# Designing a minibinder against acyloxyacyl hydrolase, one mutation at a time

The target is acyloxyacyl hydrolase from Ruegeria, and the binder is a 91-residue minibinder.

Target sequence: MKALLTSVALLMAATSAQAQSVIFGAGYADFSNGNGNDQGVFSLEYQHRPFHEATRFSAGLGAALTVDTDGDTHVGAGLVGIYSFSDRWFAELSVMPGYFNASNGDNDLGGNFQIRSLLGLGYTLDSGNAISLAVTHKSNASTESFNPGVNALFLRYHLGF

Starting binder sequence: SEEALIALLGAMAGIVLDQFFSPDAVEEQRLHRELRRLRRELRRRGGRDPYIERRIRRVEARLREIYPRRAAANAMLLALIAEAFRAVMND

Structure prediction before any mutation:
Amino acid sequence: MKALLTSVALLMAATSAQAQSVIFGAGYADFSNGNGNDQGVFSLEYQHRPFHEATRFSAGLGAALTVDTDGDTHVGAGLVGIYSFSDRWFAELSVMPGYFNASNGDNDLGGNFQIRSLLGLGYTLDSGNAISLAVTHKSNASTESFNPGVNALFLRYHLGF
Amino acid sequence: SEEALIALLGAMAGIVLDQFFSPDAVEEQRLHRELRRLRRELRRRGGRDPYIERRIRRVEARLREIYPRRAAANAMLLALIAEAFRAVMND
């Protein structure tokens, strides 16, 4: 099922060049587990064509991969909401449950299951592409006594197609 | 339905905003930063300092007061995500 849905999404992207986007991000992660280190972090995110579009609001599905400089990774998928409060400016929110792999014990977030929450502010360029600034938070949904989480700040480029 | 998914996303938005901006979220982040500073200071002093150790215990006690409310929000977010995925799979 997932492989088929992924294949269909890629095919639809090839035939609906105005509706999908790939987002490249770079930023910094601030681990709060007491021993963690600030790190560079990179993301690759795909947002599929929204299943709902209104004048100023869209909702859809997306998936994202993040890797930091220590090699910690998160792969997640979930819901994306975008609110356009002007011709060019938009706010973004997403919630993507997924799998986190810590590269070492200092970066441990208490478990492999992590929900990535994202809040962003973006600007649409003349090309139709966009740039955005976003904060993210990961939480293991309280599967441990301590759930330190990690916050990250990203600068992102949105390539629409 | 699309209406259900939009309502679920709205409910999730409230929890996400709470994760960044609520008094509990701000206080939790402040407490974690303070705990990191105190543990670093304790290590600098050879791992033993009764005054610093007491301050660490106070920070940890405060975190224990906050965690139940944070756990409830996390459980709600997880439930909303599960319902949203179920709704997507049923469409």
């Amino acid at each position: 099922m997932k492989a088929l849905l992924t294949s269909v999404a890629l095919l639809m992207a090839a035939t609906s060049a105005q509706a999908q986007s790939v987002i490249f991000g770079a930023g910094y992660a601030d681990f709060s587990n007491g021993n963690g280190n600030d790190q560079g972090v990179f993301s690759l995110e795909y947002q599929h064509r929204p299943f709902h579009e209104a004048t100023r609001f869209s909702a859809g599905l997306g998936a994202a991969l993040t890797v930091d400089t220590d090699g910690d990774t998160h792969v997640g998928a979930g819901l994306v909401g975008i609110y356009s409060f002007s011709d060019r400016w938009f706010a973004e929110l997403s919630v993507m449950p997924g799998y986190f792999n810590a590269s070492n014990g200092d970066n441990d977030l208490g478990g492999n299951f992590q929900i990535r929450s994202l809040l962003g502010l973006g600007y649409t360029l003349d090309s139709g592409n966009a740039i955005s600034l976003a904060v993210t938070h990961k939480s293991n949904a309280s599967t441990e006594s301590f759930n330190p989480g990690v916050n990250a700040l990203f600068l992102r480029y949105h390539l629409g197609f | 339905s699309e209406e259900a998914l939009i309502a679920l996303l709205g409910a999730m938005a409230g929890i996400v905003l709470d994760q960044f901006f609520s008094p509990d979220a701000v206080e939790e982040q402040r407490l974690h930063r303070e705990l990191r500073r105190l543990r670093r200071e304790l290590r600098r002093r050879g791992g033993r300092d009764p005054y610093i150790e007491r301050r660490i215990r106070r920070v940890e006690a405060r975190l224990r007061e906050i965690y139940p409310r944070r756990a409830a929000a996390n459980a709600m977010l997880l439930a909303l995500i599960a319902e949203a995925f179920r709704a997507v799979m049923n469409d």

The structures here are computed models, and every effect on binding comes from a computed interface score rather than from an experiment.

## Val16 to Leu

This mutant is inferior to the starting design by the score. Val16 sits on the binder's helix 1, where it packs against the target strand residues Leu93 and Ser117. With Leu16, the model finds no placement it can trust, so there are no new contacts to compare. Both side chains are greasy, so the likelier problem is size: leucine is slightly bulkier, and this spot may have little room to spare. The starting design remains the working design, valine included.

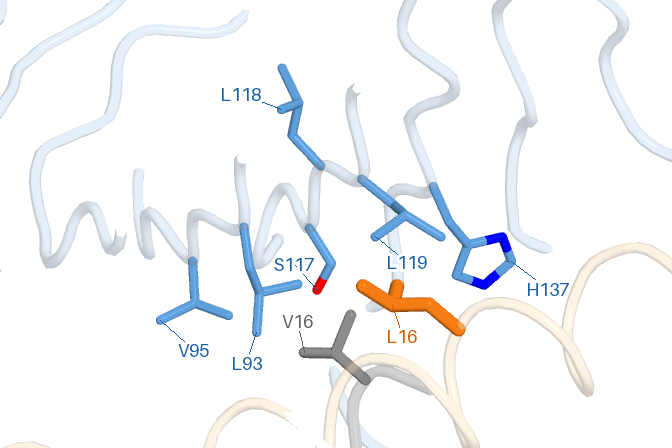
Val16 to Leu, with the old side chain in gray, the new one in orange and target residues Leu93, Val95, Ser117, Leu118, Leu119 and His137 in blue. Here and below, any dashes link polar atoms that lie close in one sampled model; the text counts only contacts that most of the models share.

## Phe20 to Ser

The model rates this mutant less likely to bind than the working design. Phe20, further along helix 1, lies against the target's Val135, Thr136 and His137, all on a strand. Serine is small and polar, and once again no reliable pose emerges. The probable reason is the loss of a large hydrophobic surface that nothing in serine can replace. Phe20 stays.

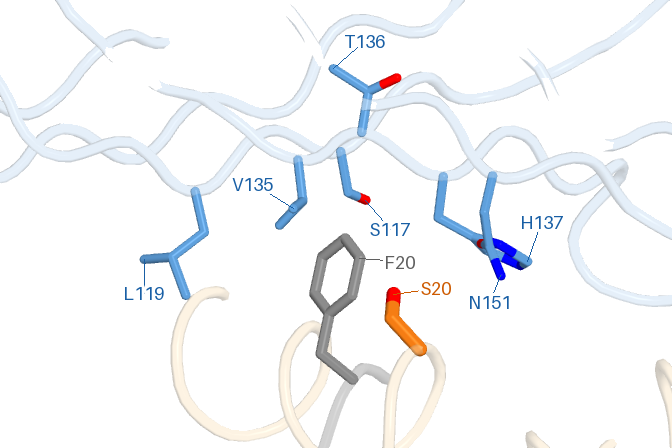
Phe20 to Ser, with target residues Ser117, Leu119, Val135, Thr136, His137 and Asn151.

## His32 to Phe

This mutation is predicted to be strongly beneficial. On helix 2 of the binder, His32 touches only Ser32 of the target. Phe32 instead packs on a target loop, against Phe146, Asn147 and Pro148. Nearby, the binder's Arg36 gives up a hydrogen bond to the backbone of Phe31 and makes new ones to the backbones of Asp106 and Asp108, while Gln29 now packs on His137. A plausible reason is that a broad aromatic ring suits the hydrophobic faces of Phe146 and Pro148. Phe32 enters the working design.

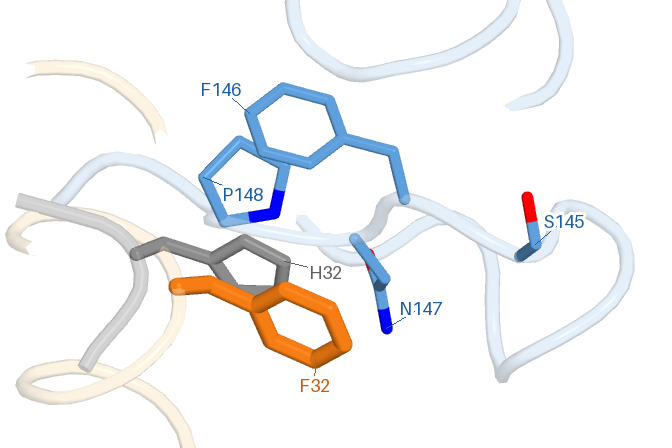
His32 to Phe, with the old binder laid onto the new pose and target residues Ser145, Phe146, Asn147 and Pro148.

## Glu28 to Gln

By the score, this mutant is far inferior to the working design. Glu28, on helix 2, has no lasting contact with the target, and Gln28 only grazes Asn147 and Pro148. Yet the whole binder shifts: Phe32 loses Phe146, Phe21 loses Leu119 and Gln29 loses His137, while Ile6 and Leu9 pick up Phe57. The mutation removes a negative charge, but the contacts at position 28 do not show why that should cost so much. Glu28 is kept.

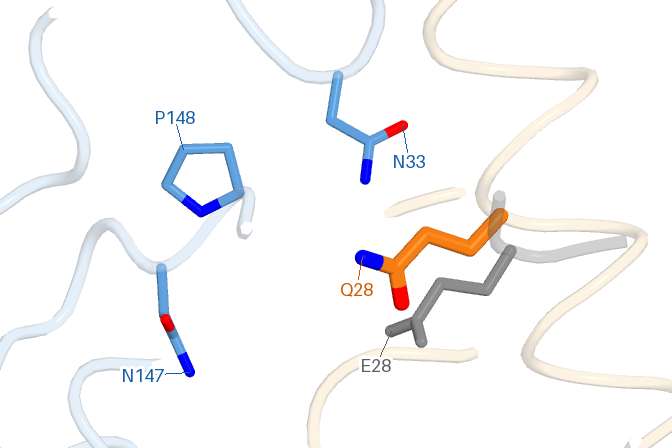
Glu28 to Gln, with the old binder laid onto the new pose and target residues Asn33, Asn147 and Pro148.

## Gln29 to Glu

This mutation is predicted to be deleterious, although its contacts look richer. Gln29 packs on the target's His137. Glu29 keeps that packing and adds hydrogen bonds to His137 and Asn151, and the binder's Arg33 gains a salt bridge with Asp30 of the target. Nothing in this list explains the poorer result, a reminder that more polar contacts need not mean a better predicted binder. Gln29 stays in the working design.

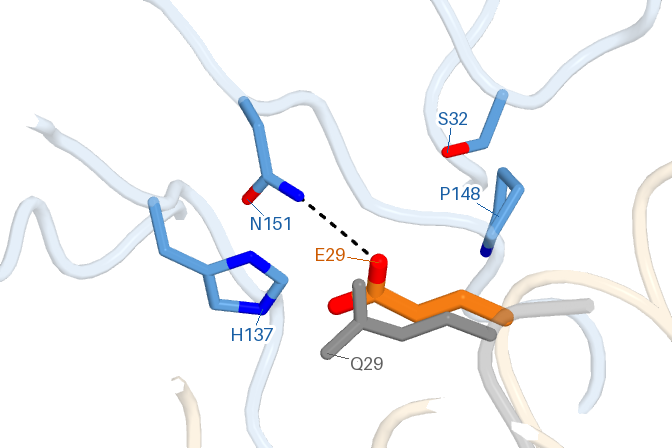
Gln29 to Glu, with target residues Ser32, His137, Pro148 and Asn151.

## Leu5 to Ser

The model sees this mutant as about as likely to bind as the working design. Leu5, near the start of helix 1, packs on Phe51 of the target. Ser5 turns to the neighboring His52, packing on it and forming a hydrogen bond. Glu2 loses its contacts with Phe51 and His52, while Leu8, Leu9 and Met12 each gain a hydrophobic contact. These gains and losses may roughly cancel. With no improvement, Leu5 is retained.

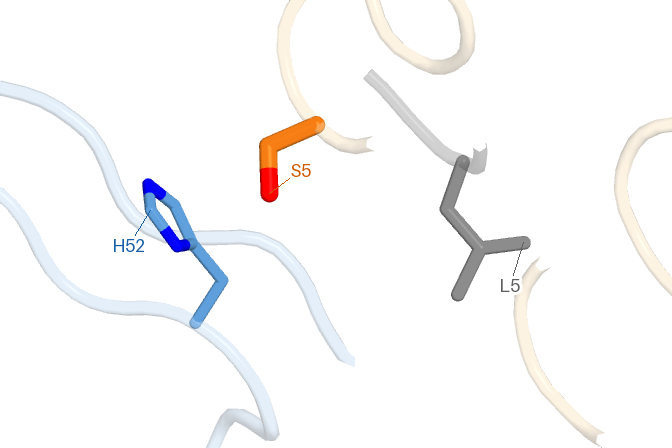
Leu5 to Ser, with the old binder laid onto the new pose and target residue His52.

## Arg86 to Glu

This mutant is superior to the working design by the score. Position 86 is on helix 3, and neither the old arginine nor the new glutamate holds any steady contact with the target. Elsewhere, Phe20 now also packs on Ser117, and Arg36 gains a hydrogen bond to the backbone of Phe31. The mutation reverses a charge, but any benefit must be indirect, and the contacts do not reveal its route. Glu86 joins Phe32 in the working design.

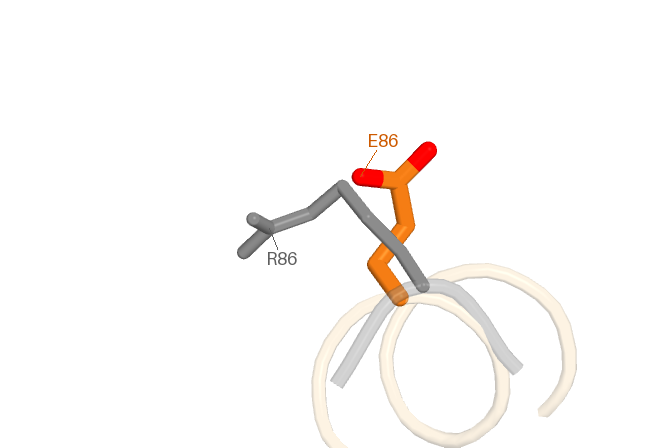
Arg86 to Glu, where no target residue is close enough to be drawn.

## Glu2 to Arg

This mutation is predicted to be deleterious. At the start of helix 1, Glu2 packs on Phe51 and His52 and also hydrogen-bonds to His52. Arg2 keeps the packing but not the hydrogen bond. Further away, Phe20 loses Ser117 and Arg36 loses the backbone of Phe31. The lost polar contact with His52 may be part of the reason, since the packing survives. Glu2 remains.

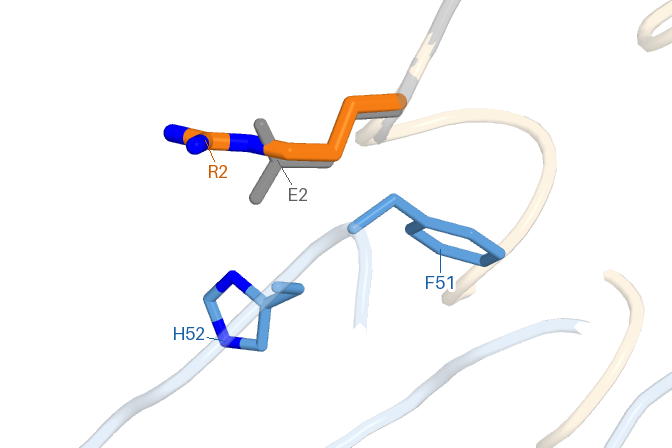
Glu2 to Arg, with target residues Phe51 and His52.

## Phe20 to Leu

The model rates this mutant much less likely to bind. In the working design, Phe20 packs on Ser117, Leu119, Val135, Thr136 and His137 of the target. Leu20 keeps only Val135 and His137. Leucine is still hydrophobic, so greasiness alone does not seem to be enough here; the likely shortfall is the size and flat aromatic surface of phenylalanine, which serine also lacks. Phe20 stays once more.

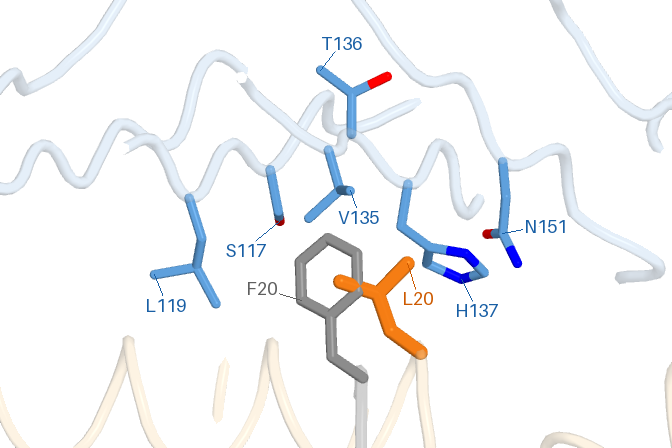
Phe20 to Leu, with target residues Ser117, Leu119, Val135, Thr136, His137 and Asn151.

## Leu78 to Asn

By the score, this mutant is inferior. Leu78, on helix 3, packs on the target's Phe113 and Ala141. Asn78 gives up that packing for a hydrogen bond to the backbone of Ala141, and Leu5 loses its contact with Leu79. A reasonable inference is that one hydrogen bond does not repay the loss of hydrophobic contact with Phe113. Leu78 is kept.

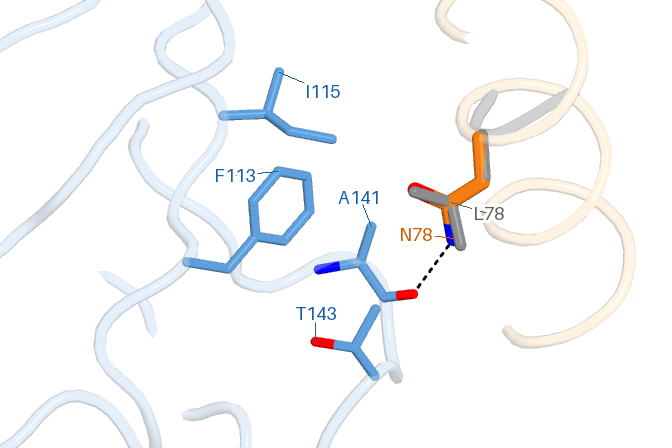
Leu78 to Asn, with target residues Phe113, Ile115, Ala141 and Thr143.

## Phe21 to Met

This mutation is predicted to be neutral. Phe21 on helix 1 packs on a single target residue, Leu119, and Met21 has no lasting contact at all. Meanwhile Arg37 gains packing on Gly34, and Arg40 gains a hydrogen bond to the backbone of Asn33. The contact with Leu119 may simply contribute little, or the arginines may make up for it. The working design keeps Phe21.

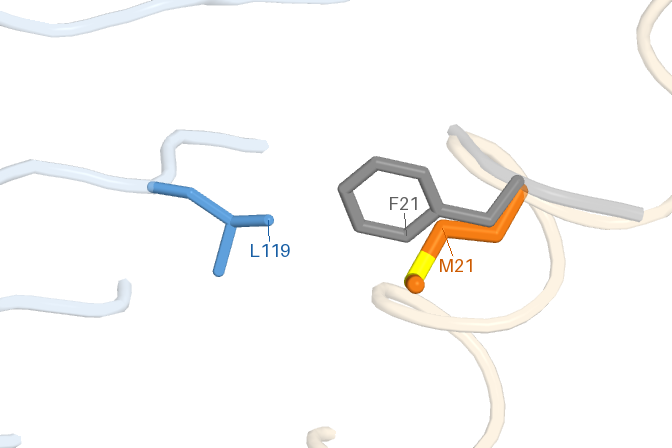
Phe21 to Met, with target residue Leu119.

## Ile15 to Phe

The model finds this mutant more likely to bind than the working design. Ile15, in the middle of helix 1, makes no steady contact with the target. The larger Phe15 reaches Val95 and Ile115, two hydrophobic strand residues. At the helix's start, Glu2 exchanges Phe51 and His52 for Ala54, while the backbone of Ser1 hydrogen-bonds to His52. The extra hydrophobic contact is the simplest explanation for the gain. Phe15 joins Phe32 and Glu86 in the working design.

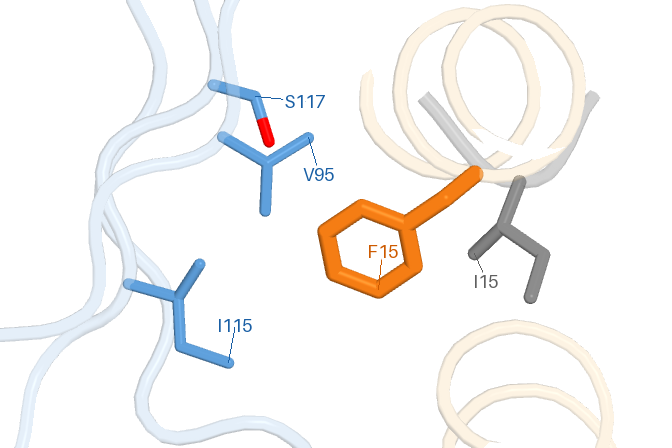
Ile15 to Phe, with target residues Val95, Ile115 and Ser117.

## Phe32 to His

Restoring the original histidine is now predicted to be neutral. Phe32 packs on Ser145, Phe146, Asn147 and Pro148. His32 keeps the last three and hydrogen-bonds to the backbones of Ser145 and Asn147. In the starting design, His32 touched only Ser32; here it reaches the loop, which may be why the earlier gap has closed. Phe32 remains in place.

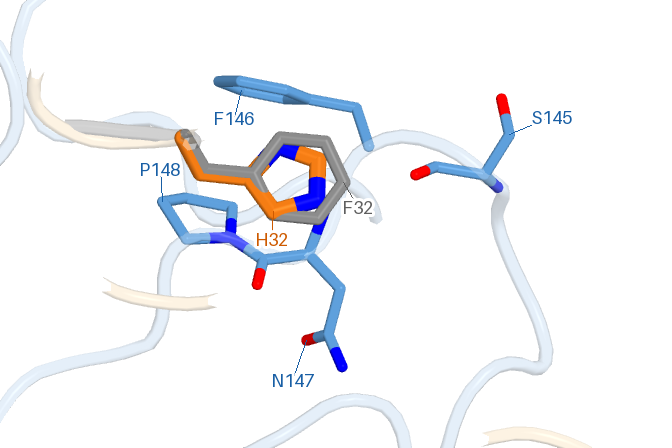
Phe32 to His, with target residues Ser145, Phe146, Asn147 and Pro148.

## Arg40 to Gln

This mutant scores on a par with the working design. Arg40, on helix 2, forms a salt bridge with the target's Asp106 and a hydrogen bond to the backbone of Asn33. Gln40 has no charge and keeps only a hydrogen bond to Asp106. That seems to be sufficient, which suggests the full salt bridge adds little by this measure. Arg40 is retained.

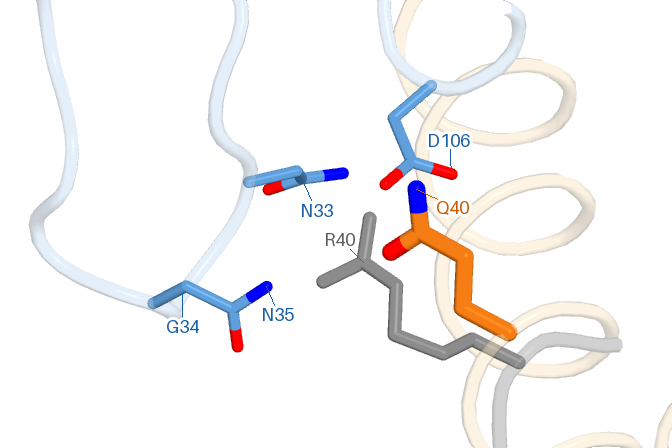
Arg40 to Gln, with target residues Asn33, Gly34, Asn35 and Asp106.

## Val88 to Gln

Here too the mutation is predicted to be neutral. Val88, near the end of helix 3, packs on Phe51 and His52. Gln88 packs on both as well and adds a hydrogen bond to His52. With the packing preserved, the additional polar contact appears to bring no net benefit. Val88 stays.

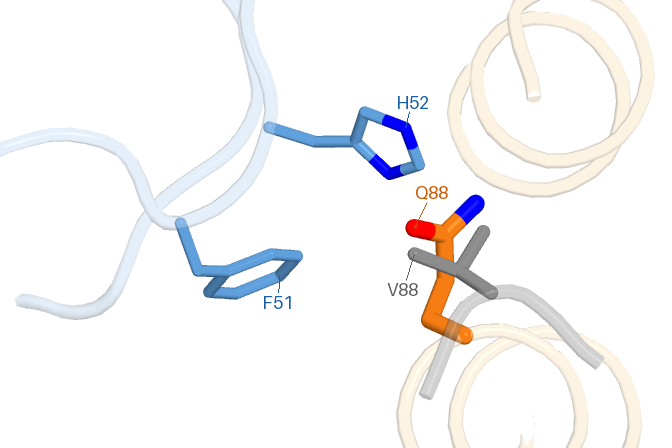
Val88 to Gln, with target residues Phe51 and His52.

## Arg70 to Tyr

The model considers this mutant less likely to bind. At the beginning of helix 3, Arg70 brushes against Ser142 of the target, and Tyr70 does no more. Arg33 moves its packing from Ser32 to Asn33, and Arg40 gains Asn35. The mutation exchanges a positive charge for a neutral aromatic ring, but these contacts do not account for the loss. Arg70 is kept.

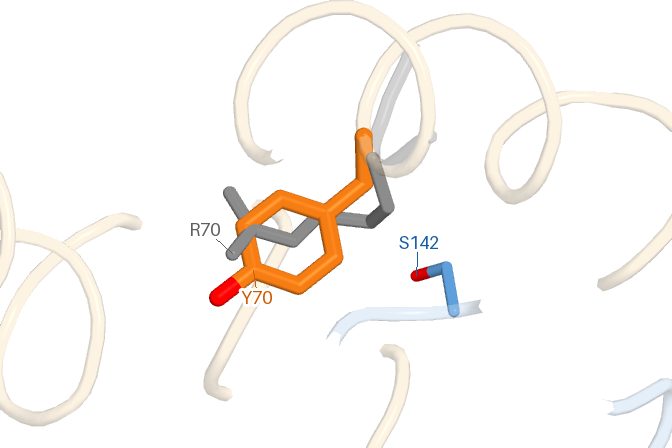
Arg70 to Tyr, with target residue Ser142.

## Phe32 to Asn

This mutant is neither superior nor inferior by the score. Asn32 still packs on Phe146, Asn147 and Pro148, gives up Ser145, and hydrogen-bonds to the backbone of Asn147. Gln19 also gains a hydrogen bond to Ser139, and Arg33 a salt bridge with Asp30. Polar contacts may be offsetting the smaller hydrophobic surface. The working design keeps Phe32.

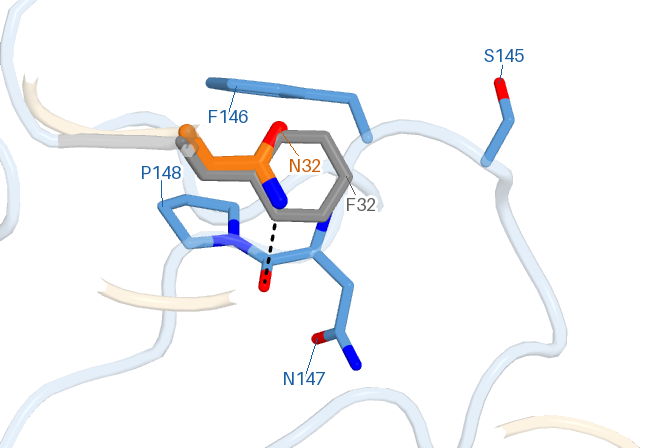
Phe32 to Asn, with target residues Ser145, Phe146, Asn147 and Pro148.

## Phe32 to Tyr

This last mutation is predicted to be neutral. Tyr32 retains the ring and its packing on Phe146, Asn147 and Pro148, and hydrogen-bonds to the backbones of Ser145 and Asn147. Around it, Met12 loses Leu93 and Arg36 loses Phe146, while Arg33 gains a salt bridge with Asp30. The new polar contacts and the lost packing may balance out. Phe32 stays.

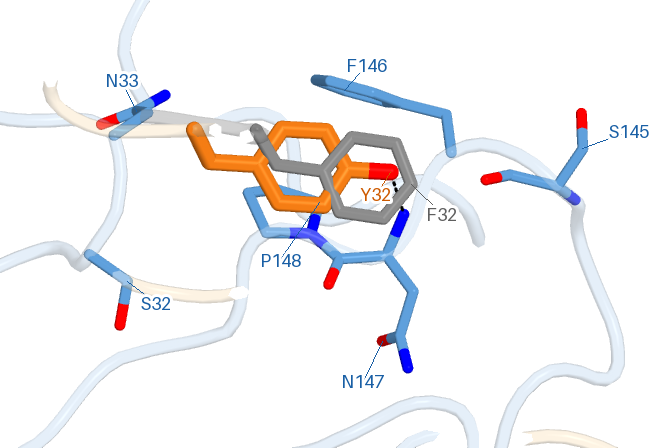
Phe32 to Tyr, with target residues Ser32, Asn33, Ser145, Phe146, Asn147 and Pro148.

## The best design

The best design carries three mutations: His32 to Phe, Arg86 to Glu and Ile15 to Phe. Together they make it far superior to the starting design by the score.

Final binder sequence: SEEALIALLGAMAGFVLDQFFSPDAVEEQRLFRELRRLRRELRRRGGRDPYIERRIRRVEARLREIYPRRAAANAMLLALIAEAFEAVMND

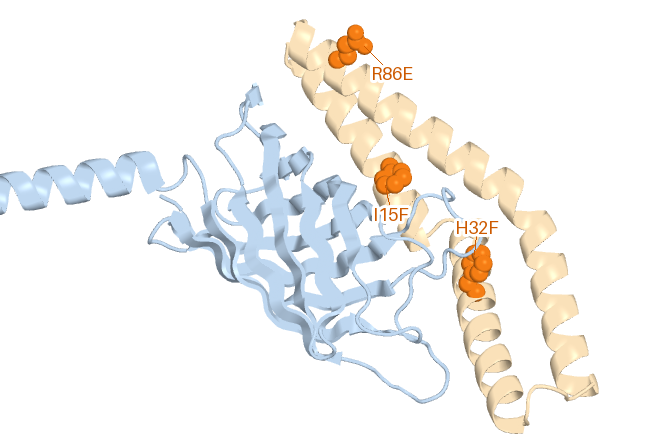
The whole final complex, with the target in pale blue, the binder in pale orange and the side chains that differ from the start as orange spheres.

## What this target wants from a binder

The predictions favor a hydrophobic helix 1 laid across the target's strands. Position 20 makes the clearest demand: it wants phenylalanine against Ser117, Val135, Thr136 and His137, and both serine and leucine are predicted to hurt. Position 15 favors a phenylalanine that reaches Val95 and Ile115. Position 16 favors valine over the slightly larger leucine, so extra bulk is not welcome everywhere. On helix 3, position 78 calls for a hydrophobic side chain, and asparagine is best avoided.

The loop from Ser145 to Pro148 is more permissive. Phenylalanine at position 32 brings a large predicted gain in the starting design, but once Glu86 and Phe15 are present, histidine, asparagine and tyrosine do equally well. What matters there may be reaching the loop, by packing alone or with hydrogen bonds to its backbone.

Near His52, glutamate is preferred to arginine at position 2, while positions 5 and 88 accept either a hydrophobic or a polar residue. Positions 21 and 40 also tolerate the one substitution tried at each.

Some preferences have no visible cause. The predictions favor keeping Glu28, Gln29 and Arg70, and placing glutamate at position 86, though the contacts do not say why. Residues that barely meet the target can still matter to the prediction, and an added hydrogen bond or salt bridge is no guarantee of a better one.